User: The target is the FeoA domain protein from Fannyhessea vaginae.

Target sequence: MQQNKTVEIHGMSGDCMPLSFMREGSVCRVCAVRGNDDTKHHITSLGFVDGALVEIISKLSGSVIVRIKGTTFGIGSEIARRIYVH

Starting minibinder: GKKIRVLIAIITKKTKNIERIMLRIAKELGNIIVIEPLPEEIKKKYPGYLIVKIIEFETKEPVEEVAEKVKKILKEEGAKVLKIEPGEEEEQ

Structure prediction before any mutation:
């Protein structure tokens, strides 16, 4: 079924994968953030916007430490699976 | 669920433990944490410590419960907490 809008939902199934799938030391770009409006607003307000460069610093059990424009974030597993990158 | 901001100032002499602390806090207490170095003025008060960090995050838990869990994590990892308080929010 076509979406109710003519705008394509960002291509998360084709070229993007969850943030937590990326290897430590890699650099990737945000392609989508999933979740309800409050969750998406919170994540994007921190700099996880489309096209943002994300450096994967460390990982543990689905949680990740990342860096975006010099700011370091720790992202828990529930949120990390909602951030898609390529 | 109402979210509150929590600010935690941490000091440690154990470089390798800081990543584990940050990952534990992100997993157990707040799913997104911001990690910044302490201001230089505050760093001068703690000579001999190698790593000083500010951690800020949002949580649905009361600040008191968060404080207990953070202190437990830090004790287990051999780090000290300087401060745990509600974070400031910008006014509109």
């Amino acid at each position: 079924m076509q979406q109710n809008k003519t705008v394509e939902i960002h291509g998360m199934s084709g070229d993007c994968m969850p943030l937590s799938f990326m290897r430590e030391g890699s650099v990737c770009r945000v392609c989508a953030v999933r979740g309800n409006d409050d969750t998406k607003h919170h994540i994007t307000s921190l700099g996880f916007v489309d096209g943002a460069l994300v450096e994967i610093i460390s990982k543990l059990s689905g949680s990740v430490i990342v860096r975006i424009k010099g700011t370091t974030f720790g992202i828990g597993s529930e949120i990390a699976r909602r951030i898609y990158v390529h | 669920g109402k979210k509150i901001r929590v600010l935690i100032a941490i000091i440690t002499k154990k470089t390798k433990n800081i990543e584990r602390i940050m990952l534990r806090i992100a997993k157990e207490l707040g799913n997104i944490i911001v990690i910044e170095p302490l201001p230089e003025e505050i760093k001068k008060k703690y000579p001999g410590y190698l790593i000083v960090k500010i951690i800020e995050f949002e949580t649905k838990e009361p600040v008191e419960e968060v404080a207990e869990k953070v202190k437990k994590i830090l004790k287990e990892e051999g780090a000290k907490v300087l401060k745990i308080e509600p974070g400031e929010e910008e006014e509109q």

Advisor: All structures and binding effects here are computed predictions that still await experimental testing.

User: What's the likely effect of I35L in the binder?

Advisor: Likely a loss in binding. The mutation reshapes a hydrophobic side chain in strand 2, but neither version docks reliably, so contacts cannot explain it. The starting design remains the template, the best so far.

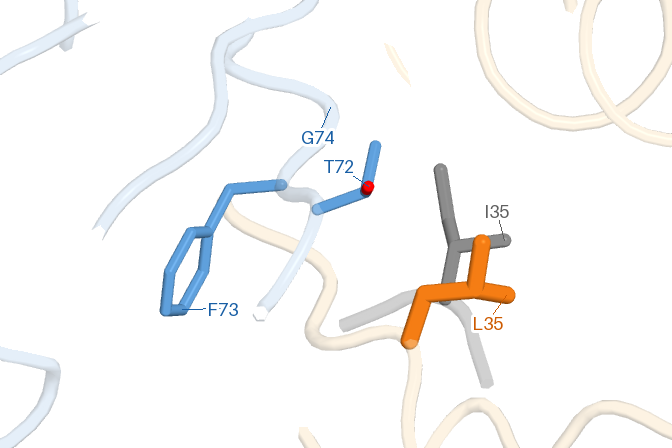
I35L, with the old side chain gray, the new one orange, and target Thr72, Phe73 and Gly74 blue. Here and below, any dashes link polar atoms that lie close in one sampled model; some don't hold up in repeat predictions, and the text doesn't count them.

User: State whether I32P is favourable or unfavourable for binding.

Advisor: Unfavourable, by prediction. Proline lacks a backbone NH and may disturb strand 2, though there is no dependable pose to check. The template stays.

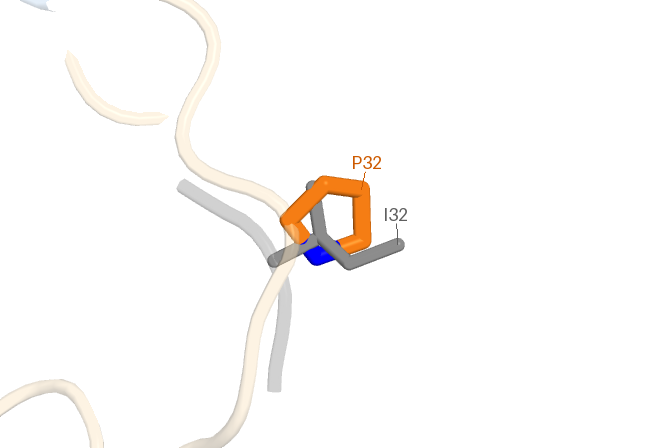
I32P, with the old binder overlaid on the new pose and no target residue close enough to draw.

User: Is M22Y+N31A+I32N+I35S worse at binding than the template?

Advisor: Yes, it's predicted to be worse and is dropped. Two strand 2 isoleucines turn polar while helix 1 and a loop also change. Docking remains uncertain, so the cause is unclear.

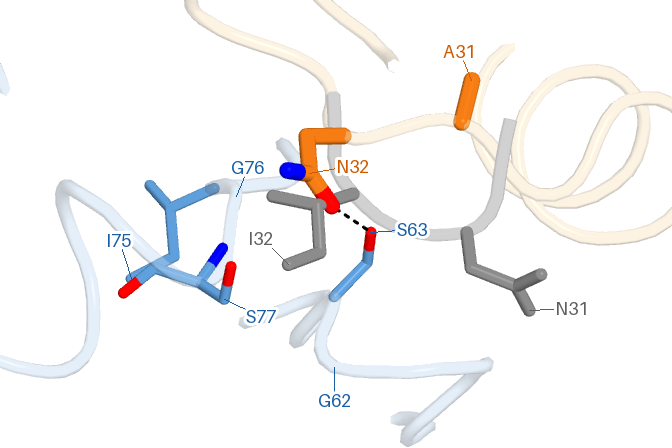
I32N and N31A near target Ser63, Ile75 and Gly76, with the old binder overlaid on the new pose.

User: Would you expect I32A to loosen the binder's hold?

Advisor: No, it's expected to tighten it, and this becomes the template. A credible pose appears, with binder Ala32 just brushing target His42, Leu46, Gly74, Ile75 and Ile79. Such light contact does little to explain the gain.

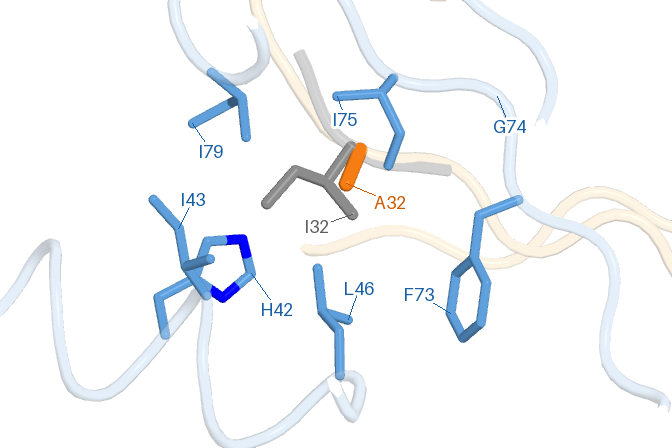
I32A among target His42, Leu46, Gly74, Ile75 and Ile79.

User: What's the likely effect of T12D+N31A+A32I+I42L?

Advisor: Likely a large gain, and all four carry forward. Binder Ile32 rests against target Leu46 and Ile79, plausibly filling a hydrophobic patch. Binder residue 31 keeps its backbone hydrogen bond to target Gly76, while binder positions 12 and 42 make no lasting contact before or after.

Elsewhere, binder Ile4 gains target His42 and binder Met22 gains target Ile65 and Thr72, although binder Ile35 loses its backbone bond to that threonine. No single mutation earns the credit, and since isoleucine fares worse than alanine in the starting design, its value seems to depend on context.

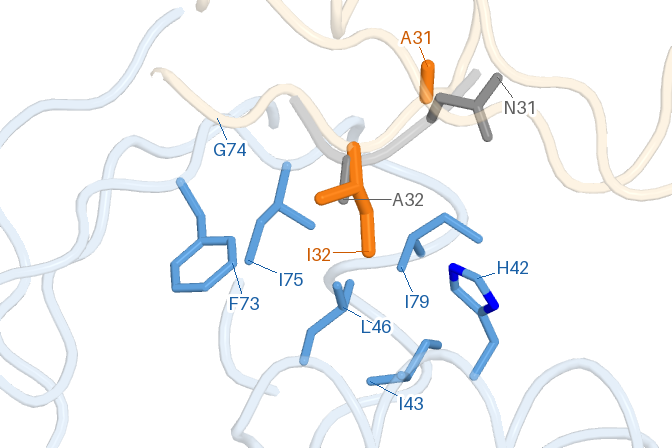
A32I and N31A near target Ile43, Leu46 and Ile79.

User: Is M22N+L23T+I33T+V34L favourable or unfavourable?

Advisor: Strongly unfavourable in the model, so the template stays. In helix 1, Met22 lies against target Ile65 and Thr72 through Gly74, whereas Asn22 only grazes the latter stretch. Binder Thr23 keeps target Leu60 and Ile65 but loses Ser63 and Val64. Binder positions 33 and 34 keep their partners, suggesting that the shorter, polar helix residues cover this surface poorly.

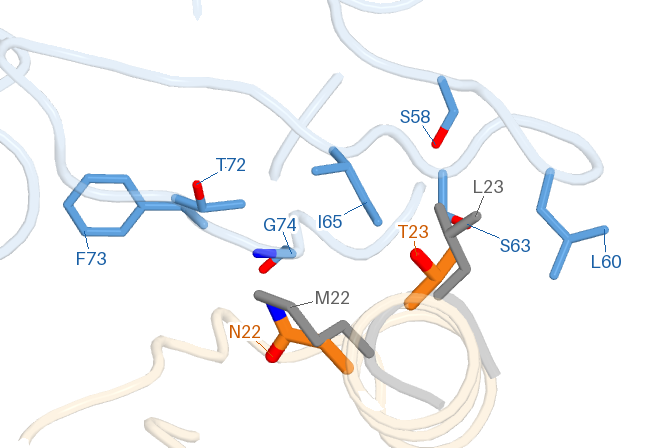
L23T and M22N facing target Leu60, Ile65 and Phe73.

User: Is I35L, on this template, worse at binding?

Advisor: No, it's predicted to be better and is kept. Binder Ile35 hardly reaches target Thr72, while Leu35 nestles against it and forms a backbone hydrogen bond. Leucine branches farther from the backbone, which may ease strand pairing here, though it brings no benefit in the unreliably docked starting design.

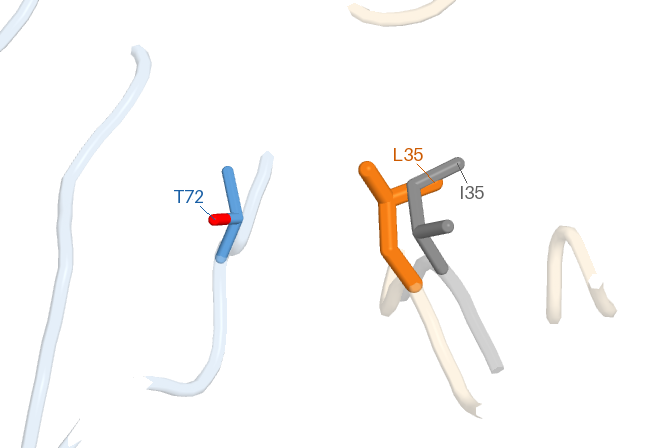
I35L beside target Thr72.

User: Would you expect M22H+L23I+I32V+V34L to loosen the hold?

Advisor: Yes, the predicted hold loosens sharply, and the candidate is dropped. In the template, Met22 and Leu23 cover target Ile65, Ile32 meets target Leu46 and Ile79, and Val34 meets target Phe73. The candidate has no reliable pose. Three mutations remain hydrophobic, so shape may matter, but the more polar histidine could also be responsible.

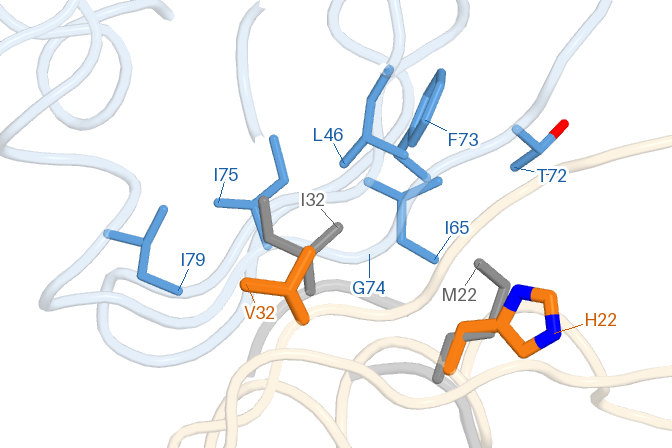
I32V and M22H overlaid on the earlier pose, near target Leu46, Ile65 and Ile79.

User: What's the likely effect of I4F+A26G+L35F+F57R?

Advisor: Likely a large loss, leaving the template unchanged. Binder loop residue Phe57 lies against target Thr39, His42, Ile43 and Ile79, a largely nonpolar site that may suit arginine poorly. Glycine could also destabilise helix 1, and the new phenylalanines could crowd the interface. Uncertain docking leaves these possibilities unresolved.

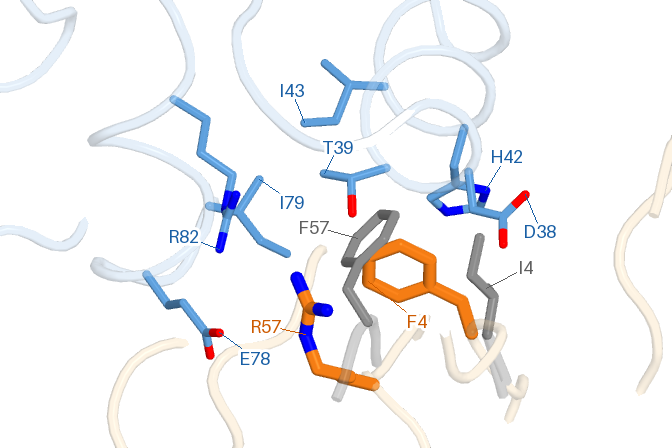
F57R and I4F near target Asp38, Thr39, His42 and Ile79.

User: State whether P37L is favourable or unfavourable.

Advisor: Neither; it's predicted to be neutral and isn't kept. This loop position has no persistent target contact with either side chain. Binder Leu23 picks up target Lys59, without evident benefit.

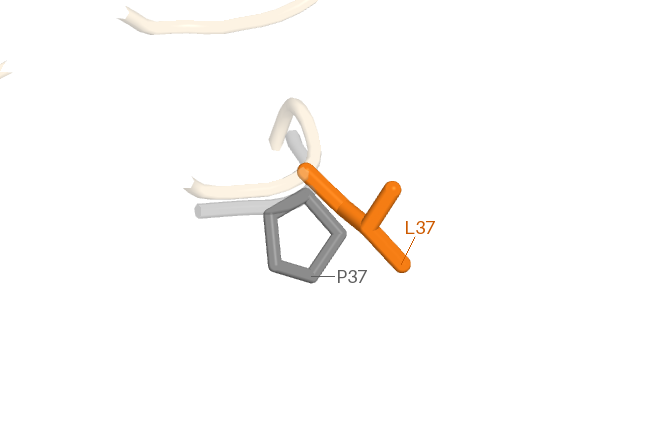
P37L, with no target residue close enough to draw.

User: Is V52L worse at binding than the template?

Advisor: No, it's computed to be better and becomes the template. Neither residue at this strand 3 position steadily touches the target. Binder Ile32 gains target Ile43, while binder Ile33 loses its packing against target Gly74. The larger leucine may adjust the binder's own fold, an indirect effect the contacts cannot establish.

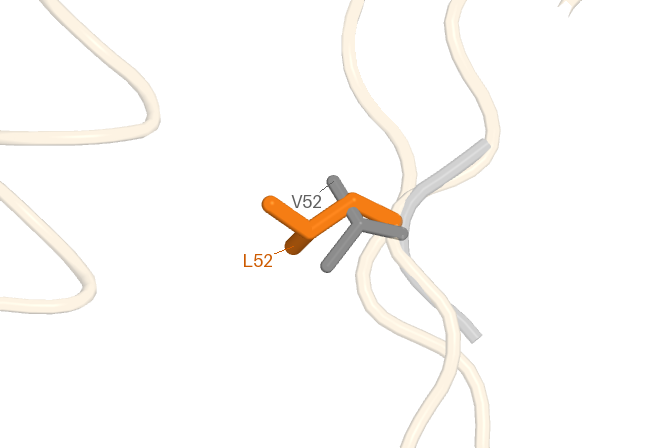
V52L, with no target residue within drawing range.

User: Would you expect L23W+I32Y+L35H+I55Y to loosen the hold?

Advisor: Yes, a much looser hold is expected, so the template stays. Rings replace four aliphatic interface residues, including strand 3's Ile55, which sits against target His42 and Leu46. No trustworthy pose remains, perhaps because these sites cannot accommodate the added bulk and polar groups.

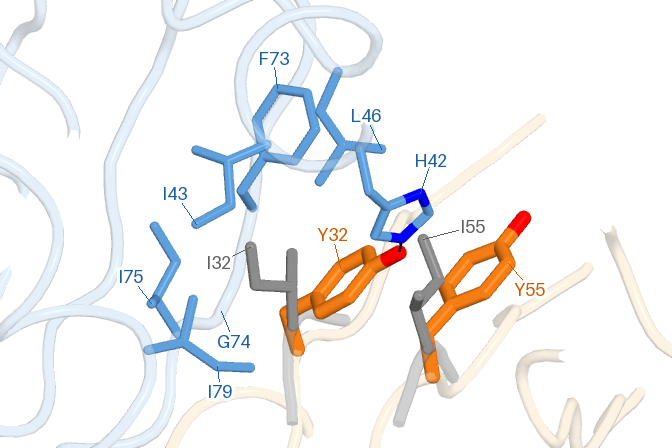
I32Y and I55Y near target His42, Ile43, Leu46 and Ile79.

User: What's the likely effect of L35I?

Advisor: Likely a loss, so Leu35 stays. Both residues touch target Thr72 and bond to its backbone, so local contacts don't explain the difference. However, binder Ile32 loses target Ile43 and binder Glu90 loses target His42, suggesting a subtle shift in how the binder sits.

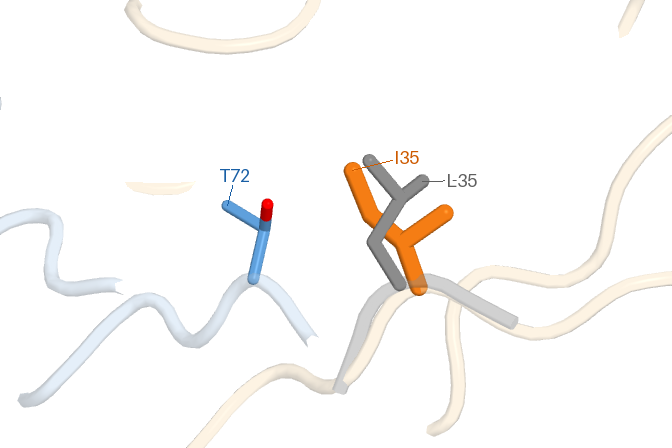
L35I beside target Thr72.

User: Is I32R favourable or unfavourable?

Advisor: Highly unfavourable, by prediction, and it is dropped. Binder Ile32 fits among target Ile43, Leu46 and Ile79, and arginine alone is enough to lose reliable docking. Burying a long, charged side chain in that hydrophobic patch is probably costly.

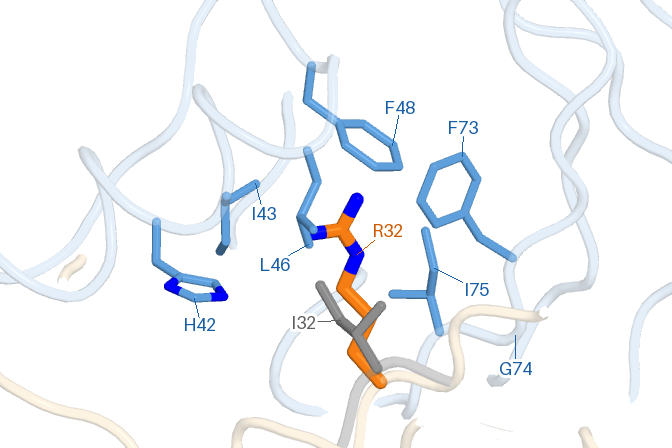
I32R overlaid on the earlier pose, near target Ile43, Leu46 and Phe48.

User: Is G30P+L35T+I55S+F57E worse at binding than the template?

Advisor: Yes, far worse in the model, and it isn't kept. Binder Gly30 only skims target Ile79, but binder Leu35, Ile55 and Phe57 all supply packing. The candidate has no convincing pose. Polar replacements plausibly remove hydrophobic cover, while proline may strain the loop.

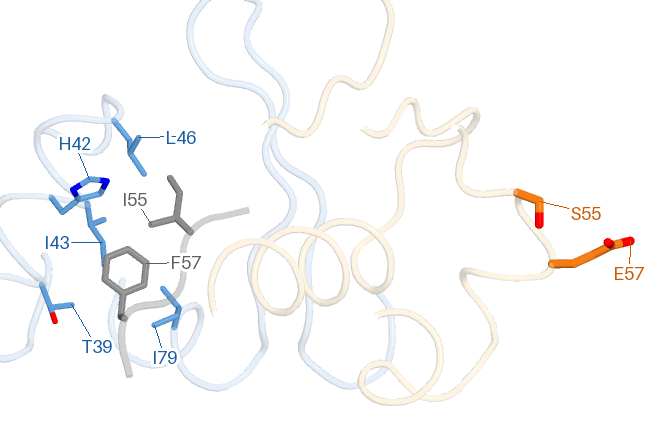
F57E and I55S overlaid on the earlier pose, near target His42, Ile43 and Leu46.

User: Would you expect E90T to loosen the hold?

Advisor: No, the predicted hold is about the same, and the template stays. Binder loop residue Glu90 leans on target His42 and hydrogen-bonds to it, whereas Thr90 scarcely reaches it. That bond seems to add little, perhaps because water competes for it.

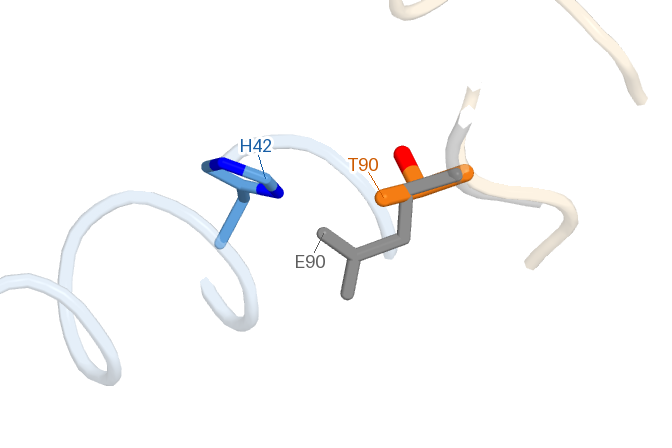
E90T beside target His42.

User: What's the likely effect of I4P+A31R+K43L+F57K?

Advisor: Likely a large loss, so it is dropped. Binder Pro4 gives up target Asp38 and His42, binder Lys57 leaves the patch phenylalanine covers, and binder Arg31 loses the backbone bond to target Gly76. Binder position 43 has no stable contact either way. The loop losses probably add up, though their shares are unknown.

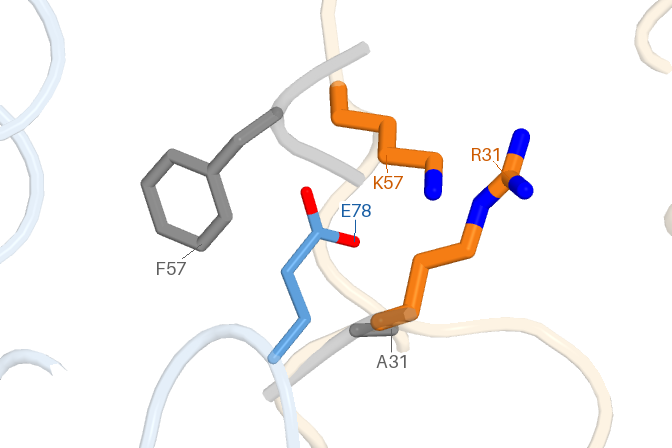
F57K and A31R with target Glu78, the old binder overlaid on the new pose.

User: State whether E90Q is favourable or unfavourable.

Advisor: Neither; it looks neutral in the model, so the template stays. Binder Gln90 keeps the hydrogen bond to target His42 without the packing, suggesting that a negative charge is unnecessary here.

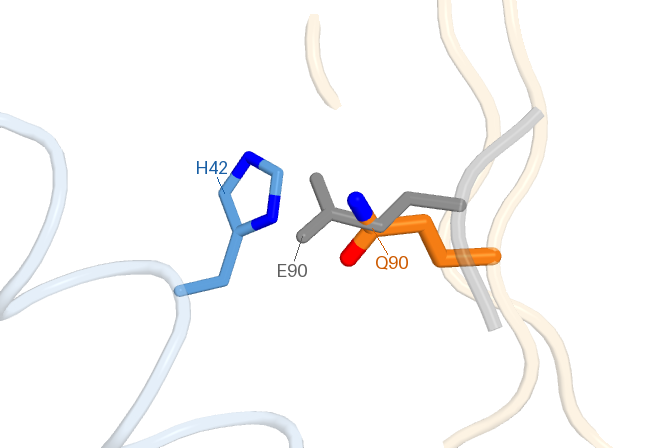
E90Q beside target His42.

User: Which candidate is best overall?

Advisor: The one carrying T12D+N31A+I35L+I42L+V52L, which is predicted to bind far better than the start.

Its sequence: GKKIRVLIAIIDKKTKNIERIMLRIAKELGAIIVLEPLPEELKKKYPGYLILKIIEFETKEPVEEVAEKVKKILKEEGAKVLKIEPGEEEEQ

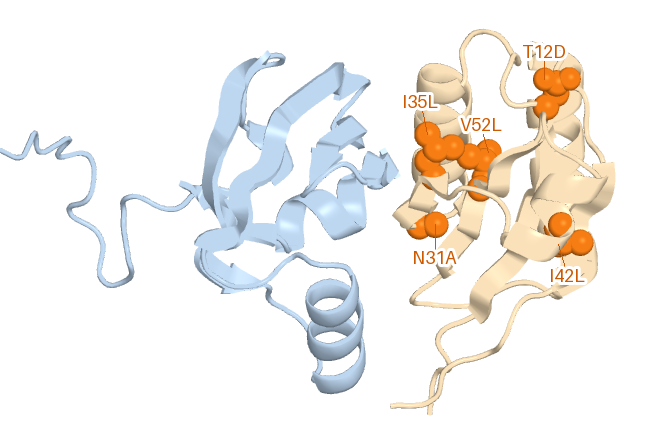
The whole final complex, with the target pale blue, the binder pale orange and side chains that differ from the start as orange spheres.

User: What does this target want from a binder?

Advisor: The predictions favour backbone pairing flanked by hydrophobic packing. Binder Ala31, Ile33 and Leu35 bond to the backbones of target Gly76, Gly74 and Thr72, respectively, and binder Val34 meets target Phe73. Once the binder docks reliably, leucine is preferred over isoleucine at 35.

Against the target's helices, the favoured arrangement has aliphatic Ile32 and Ile55 and aromatic Phe57 covering target His42, Ile43, Leu46 and Ile79, with binder Ile4 alongside. Against its strands, nonpolar binder Met22 and Leu23 cover the surface around target Ile65. Much of this evidence comes from grouped mutations, so individual preferences are tentative. Away from the interface, binder position 52 favours leucine over valine, while binder positions 37 and 90 tolerate the substitutions tried.

The predictions argue against arginine at binder position 32, and against combinations that replace the hydrophobic contacts with charged, small polar or much bulkier side chains.